# Side-chain swaps in a minibinder against 5-hydroxyisourate hydrolase

The target was 5-hydroxyisourate hydrolase from Hyphomicrobiales.

Target sequence: MAGLSTHVLDTSNGLPAPGLKIELWSGDGKNLLNEAVTNQDGRTDVPLLSADDASDGFYEIKFFAGDYLTGRGEEDAFYDVISIRFRFDTGRPHHHIPLLLSPFGYSTYRGS

Starting binder sequence: LRRAIRRARRRREREFAKLGIKSKVLKQLFKMMMDDAEIEVSYLDGPTEEQIEAVFENYFPTFLQLKPIIEAVEEALRQ

The predicted pose of the binder on its target:
Amino acid sequence: MAGLSTHVLDTSNGLPAPGLKIELWSGDGKNLLNEAVTNQDGRTDVPLLSADDASDGFYEIKFFAGDYLTGRGEEDAFYDVISIRFRFDTGRPHHHIPLLLSPFGYSTYRGS
Amino acid sequence: LRRAIRRARRRREREFAKLGIKSKVLKQLFKMMMDDAEIEVSYLDGPTEEQIEAVFENYFPTFLQLKPIIEAVEEALRQ
Repeated sequence: MAGLSTHVLDTSNGLPAPGLKIELWSGDGKNLLNEAVTNQDGRTDVPLLSADDASDGFYEIKFFAGDYLTGRGEEDAFYDVISIRFRFDTGRPHHHIPLLLSPFGYSTYRGS
Repeated sequence: LRRAIRRARRRREREFAKLGIKSKVLKQLFKMMMDDAEIEVSYLDGPTEEQIEAVFENYFPTFLQLKPIIEAVEEALRQ
């Protein structure tokens, strides 16, 4: 059983990043599968990919970091869209791929 | 199930406390990871206490790897 979730932490202030647009794409970049906006906890209200829709293979998450940074007052934001392409393995119980974002750097990692 | 989750989280929190971290960003990252671990347990079907413990334990190496990165971000912001 599998699904896909994320969580965005703004590491410049140590708070969740609300209002950040996210798109989920097929691994070949051809199909938009879902879109969401982070809530006040920096999460999406529903998983980006449900277990019923998930298959083995590559997916790409696009974080619209530039719009978020601009919206909180950053002039000339360095980042635009941060893309993370990853392998989804339906043999895992869940995939959690958070983003740690600052104006000048980011980190991502796979949850447990 | 709820008790096993509380025990696993509390064990990780005690290990975190031993690090003596003062950074508010690192404290929030750790909190986020523990909250994420609880959510991940909710996706497991009938988990054993060992499985629950592993979910929480697996975040700790990641936290330790990210710690110097976050510290570098904080140092850069002081400039």

All structures and changes in binding described here were computed, not measured.

## Helix 2 and the neighbouring face of helix 3

Round 1 introduced p.Met32Phe + p.Asp35Glu + p.Asp36Pro + p.Leu77Gln, and the modelled interaction became much weaker. No reliable pose emerged. In the parent sequence, Met32 of helix 2 lay against target His7 and Leu9, while Asp36 hydrogen-bonded to target His7 and His96 and formed a salt bridge with Arg43. Proline cannot supply those bonds and distorts helices, making it a plausible, though unisolated, cause.

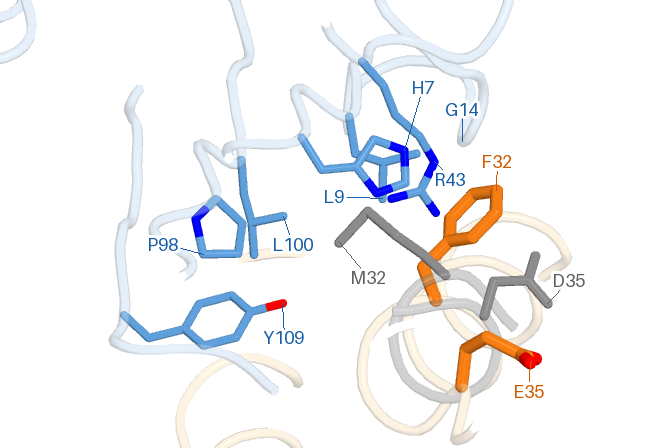
Binder swaps p.Met32Phe + p.Asp35Glu near target His7, Leu9 and Arg43, with old side chains gray, new ones orange and target residues blue. Throughout, dashed lines are the polar contacts of just the one model drawn; the discussion ignores those that don't recur across predictions.

With p.Asp36Glu + p.Tyr59His + p.Leu66Ala + p.Ala76Arg in round 2, the modelled interaction weakened sharply, and the binder could not be placed with confidence. Glutamate kept the charge at position 36 but lengthened its reach, perhaps misaligning the polar network. On helix 3, alanine also removed most of the side chain that had covered target Leu100 and Tyr109.

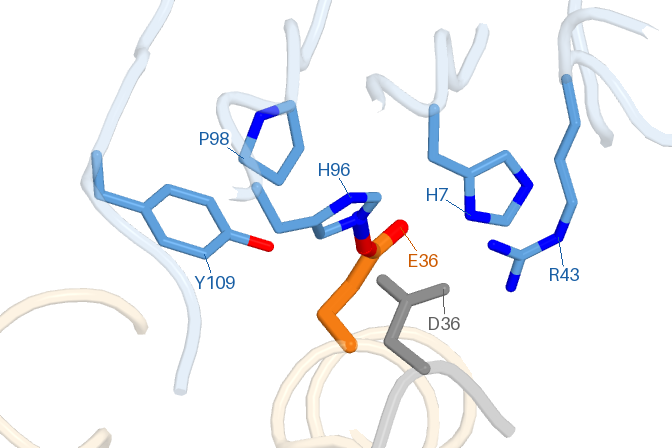
Binder swap p.Asp36Glu near target His7, Arg43 and His96.

Round 3, p.Leu29His + p.Asp35Leu, gave a far weaker modelled interaction. His29 retained the leucine's contacts with target Leu9 and Leu100 and reached Tyr109, while Leu35 leaned on target Arg43. Binder Ile70 lost target Thr11. Burying a polar ring among leucines may have cost more than the added contacts returned.

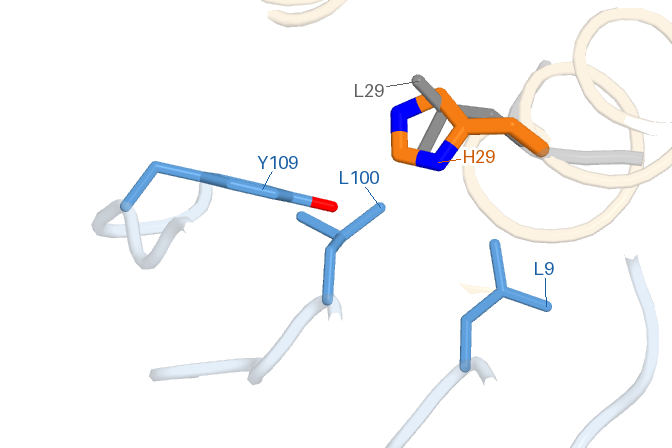
Binder swap p.Leu29His beside target Leu9, Leu100 and Tyr109.

In round 4, p.Leu29Gln alone weakened the modelled interaction. Glutamine still touched target Leu9 and gained a hydrogen bond to Tyr109, but left Leu100. This hydrophobic patch apparently valued nonpolar packing above a new polar bond.

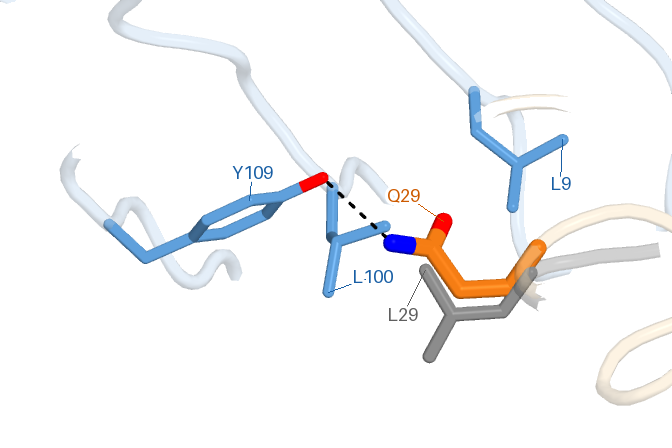
Binder swap p.Leu29Gln beside target Leu9, Leu100 and Tyr109.

The modelled interaction was also weaker after p.Leu66Tyr + p.Leu77Gly in round 5. Tyr66 kept target Leu100 and Tyr109 and added Ser107. Near the end of helix 3, however, glycine gave up the packing of Leu77 against target Ser12 and Phe104. Either that loss or the bulkier ring could have been responsible.

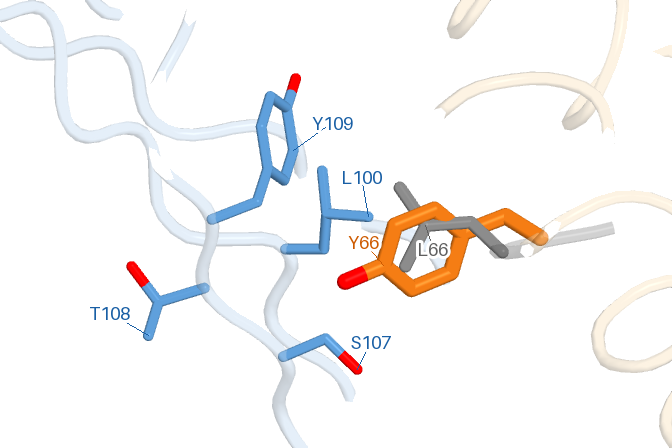
Binder swap p.Leu66Tyr among target Leu100, Ser107 and Tyr109.

Round 6 combined p.Leu29Lys + p.Asp36Asn + p.Leu44Met + p.Tyr59Phe and greatly weakened the modelled interaction. Without a dependable pose, the explanation remained an inference: lysine brought charge to the target's leucine patch, while asparagine removed the charge that had paired with target Arg43.

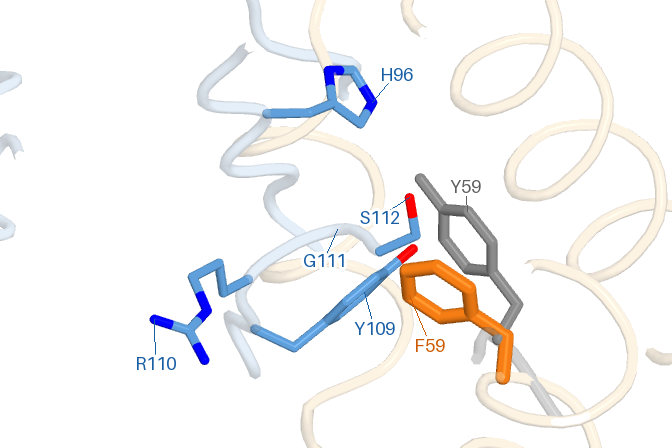
Binder swap p.Tyr59Phe, laid onto the parent's pose, near target Tyr109, Gly111 and Ser112.

## The flanks of the interface

Round 7 tested p.Ala76Arg by itself, and the modelled interaction grew stronger. Alanine, near the end of helix 3, had made no lasting contact, whereas arginine reached target Phe104. Its long chain and flat, charged tip suit an aromatic surface, which probably explained the gain. This swap was thus unlikely to have caused the loss in round 2, and the variant became the parent sequence.

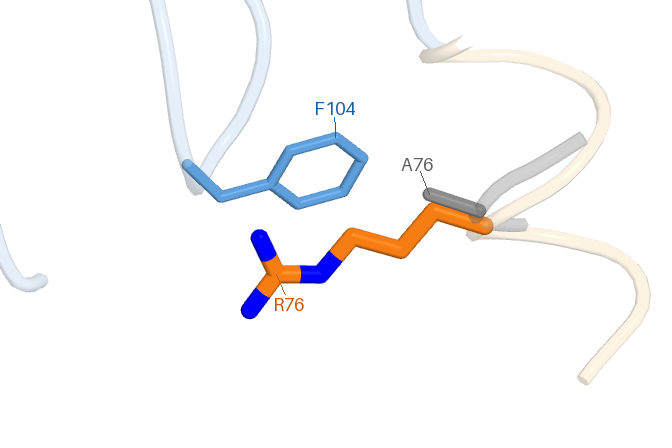
Binder swap p.Ala76Arg beside target Phe104.

In round 8, p.Leu29His + p.Glu40Met + p.Tyr43Lys + p.Leu77Tyr left the modelled interaction far weaker and the pose unresolved. Position 29 was again polar. Further along helix 2, methionine could not reproduce the hydrogen bonds from Glu40 to target Ser112, and lysine replaced a ring that had rested on target Ala2 and His94.

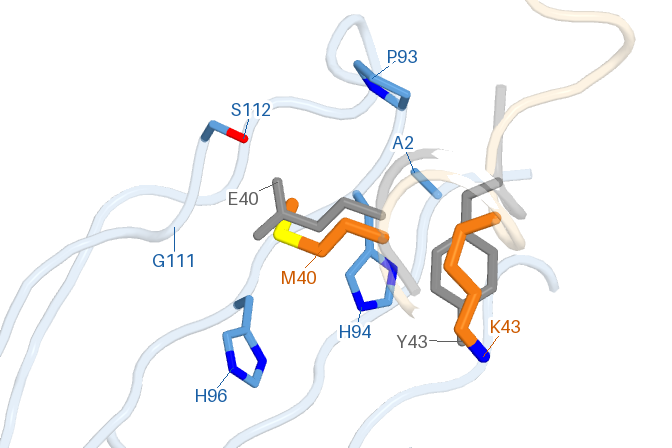
Binder swaps p.Glu40Met + p.Tyr43Lys near target Ala2, His94 and Ser112.

A large drop in the modelled interaction followed p.Val25Glu + p.Ile69Leu in round 9. Early in helix 2, Val25 had sat against target Thr11 and Gly14; glutamate contacted Asn13 and Gly14 instead. Position 69 only grazed target Ser107 with either side chain, so a carboxylate poorly accommodated against the target loop seemed the likelier cause.

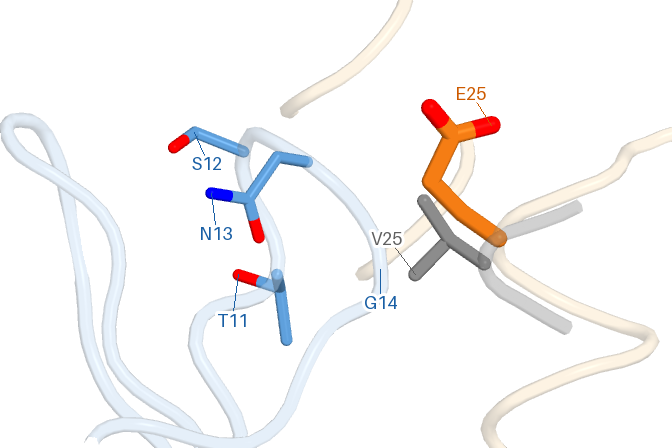
Binder swap p.Val25Glu beside target Thr11, Asn13 and Gly14.

Round 10 brought p.Val25Ala + p.Gln28Met + p.Glu40Tyr + p.Tyr59Glu, which strengthened the modelled interaction. Ala25 made only light contact, but Met28 extended the glutamine's contact with target Gly14 to the nonpolar Leu9 and Pro16. Tyr40 traded hydrogen bonds to target Ser112 for packing against Pro93, His94 and Ser112, and Glu59 on helix 3 took over the bonding to that serine. The swaps looked complementary, although none could be credited alone, and all entered the parent sequence.

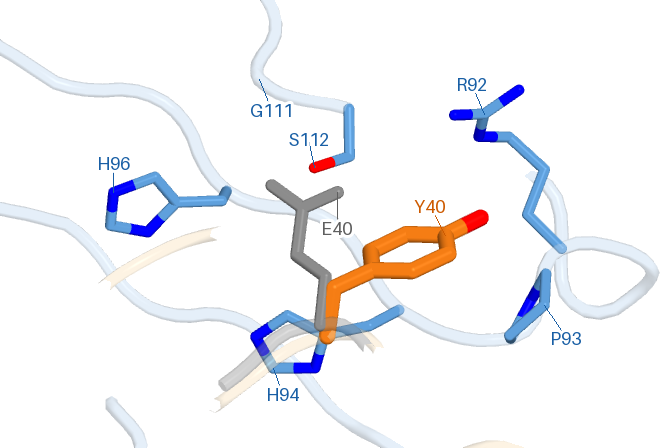
Binder swap p.Glu40Tyr near target Pro93, His94 and Ser112.

## Helix 3 and the start of helix 2

After p.Asn58Ser + p.Ile70Val in round 11, the modelled interaction was essentially unchanged. Ser58 brushed target Ser112, and the shorter Val70 only skimmed target Thr11 and Leu100. Binder Glu59 lost its bond to the Ser112 backbone. These small shifts seemed tolerated, and the parent sequence was retained.

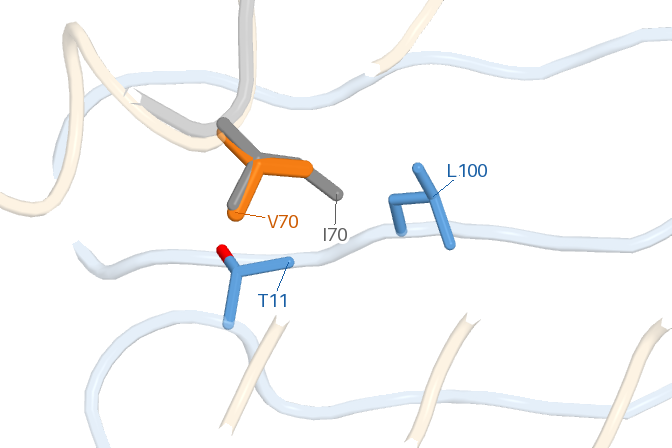
Binder swap p.Ile70Val near target Thr11 and Leu100.

Round 12, p.Lys24His + p.Met28Val, made the modelled interaction weaker. His24 gained a hydrogen bond to the backbone of target Gly14 but lost the lysine's contact with Leu15. Val28 touched only target Leu9, giving up Gly14 and Pro16. Long, flexible side chains appeared to cover this stretch better.

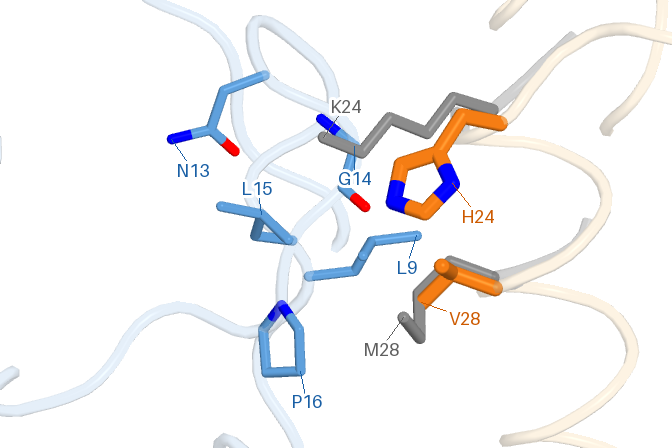
Binder swaps p.Lys24His + p.Met28Val near target Leu9, Gly14, Leu15 and Pro16.

The pair p.Leu1Ser + p.Thr62Ile in round 13 produced a stronger modelled interaction. The binder's first residue had no lasting target contact in either form, and position 62 on helix 3 lay against target Tyr109 before and after. The contacts alone did not explain the gain, though a fully nonpolar side chain might suit that ring better. Both swaps were carried into the parent sequence.

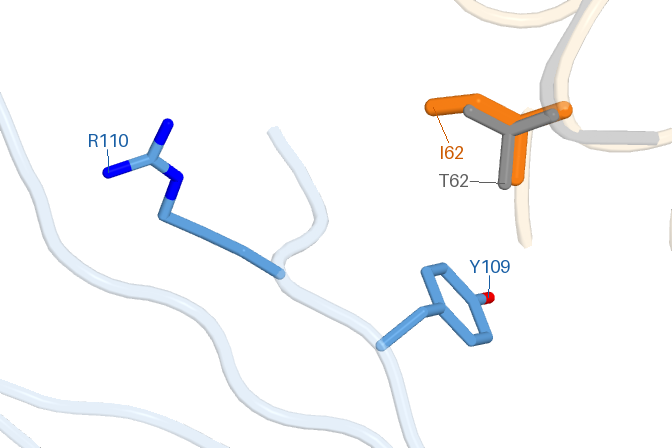
Binder swap p.Thr62Ile near target Tyr109 and Arg110.

## The length of helix 2

Round 14 applied p.Ala25Phe + p.Tyr40Asp + p.Leu66Gln + p.Val73Leu, and the modelled interaction weakened substantially. Phe25 spread over target Leu9, Asp10, Thr11, Gly14 and Leu100, while binder Leu29 lost Leu9, suggesting crowding. Asp40 gave up the tyrosine's packing entirely. Gln66 hydrogen-bonded to target Ser107 but put an amide against Leu100, and Leu73 shifted from target Phe104 to Ser102 and Gly105.

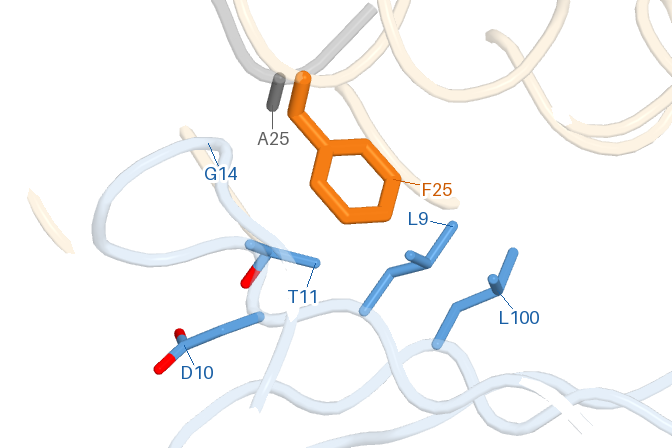
Binder swap p.Ala25Phe among target Leu9, Thr11, Gly14 and Leu100.

For p.Leu29Lys + p.Asp36Glu + p.Tyr43Leu + p.Glu59Asp in round 15, the modelled interaction was much weaker, with no trustworthy pose. The swaps at 29 and 36 had each appeared in earlier losses. In addition, position 43 lost its ring beside target His94, and Asp59 may have been too short to reach target Ser112.

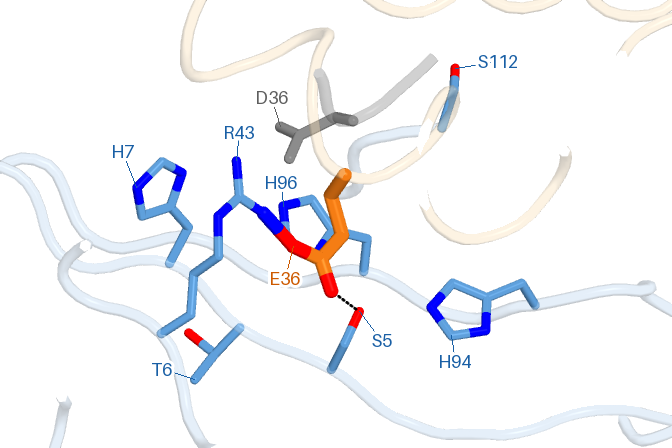
Binder swap p.Asp36Glu near target His7, Arg43 and His96.

In round 16, p.Lys24Arg + p.Asp36Trp + p.Tyr40Phe + p.Glu59Arg markedly weakened the modelled interaction. The pose was again uncertain. The swaps at 24 and 40 were conservative, but tryptophan put a bulky, uncharged ring where aspartate had engaged target His7, Arg43 and His96, and Arg59 reversed the charge beside target Ser112.

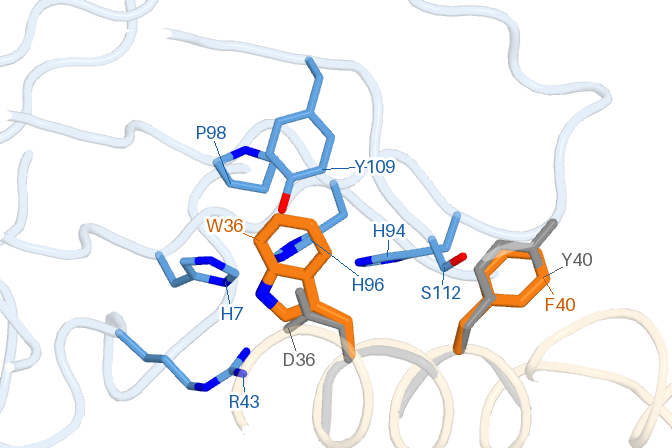
Binder swaps p.Tyr40Phe + p.Asp36Trp, laid onto the parent's pose, near target His7, Arg43, His94 and His96.

## What the target asked of a binder

The best design came from round 13 and carried p.Leu1Ser + p.Val25Ala + p.Gln28Met + p.Glu40Tyr + p.Tyr59Glu + p.Thr62Ile + p.Ala76Arg. Its interface was confidently predicted, and its modelled interaction was far stronger than that of the starting binder.

Final binder sequence: SRRAIRRARRRREREFAKLGIKSKALKMLFKMMMDDAEIYVSYLDGPTEEQIEAVFENEFPIFLQLKPIIEAVEERLRQ

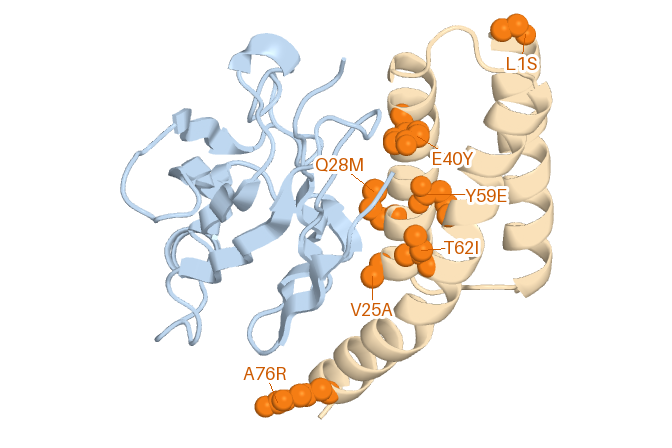
The final complex, with the target pale blue, the binder pale orange and side chains that differ from the start as orange spheres.

The predictions favored a nonpolar centre, with binder Met28, Leu29, Met32, Ile62 and Leu66 covering target Leu9, Pro16, Leu100 and Tyr109. Beside it they favored Asp36, facing target His7, Arg43 and His96. Every variant that replaced this aspartate lost a reliable pose, although each also carried other swaps.

At one flank, the preferred design placed aromatic rings at binder positions 40 and 43 against target His94, with Glu59 bonding to target Ser112. At the other, binder Val73, Arg76 and Leu77 gathered around target Phe104.

The predictions argued against polar or charged residues at binder position 29 and, less directly, against bulk or charge at 25 and shorter side chains at 28, 40 and 77. A new hydrogen bond did not rescue any variant that also gave up nonpolar packing.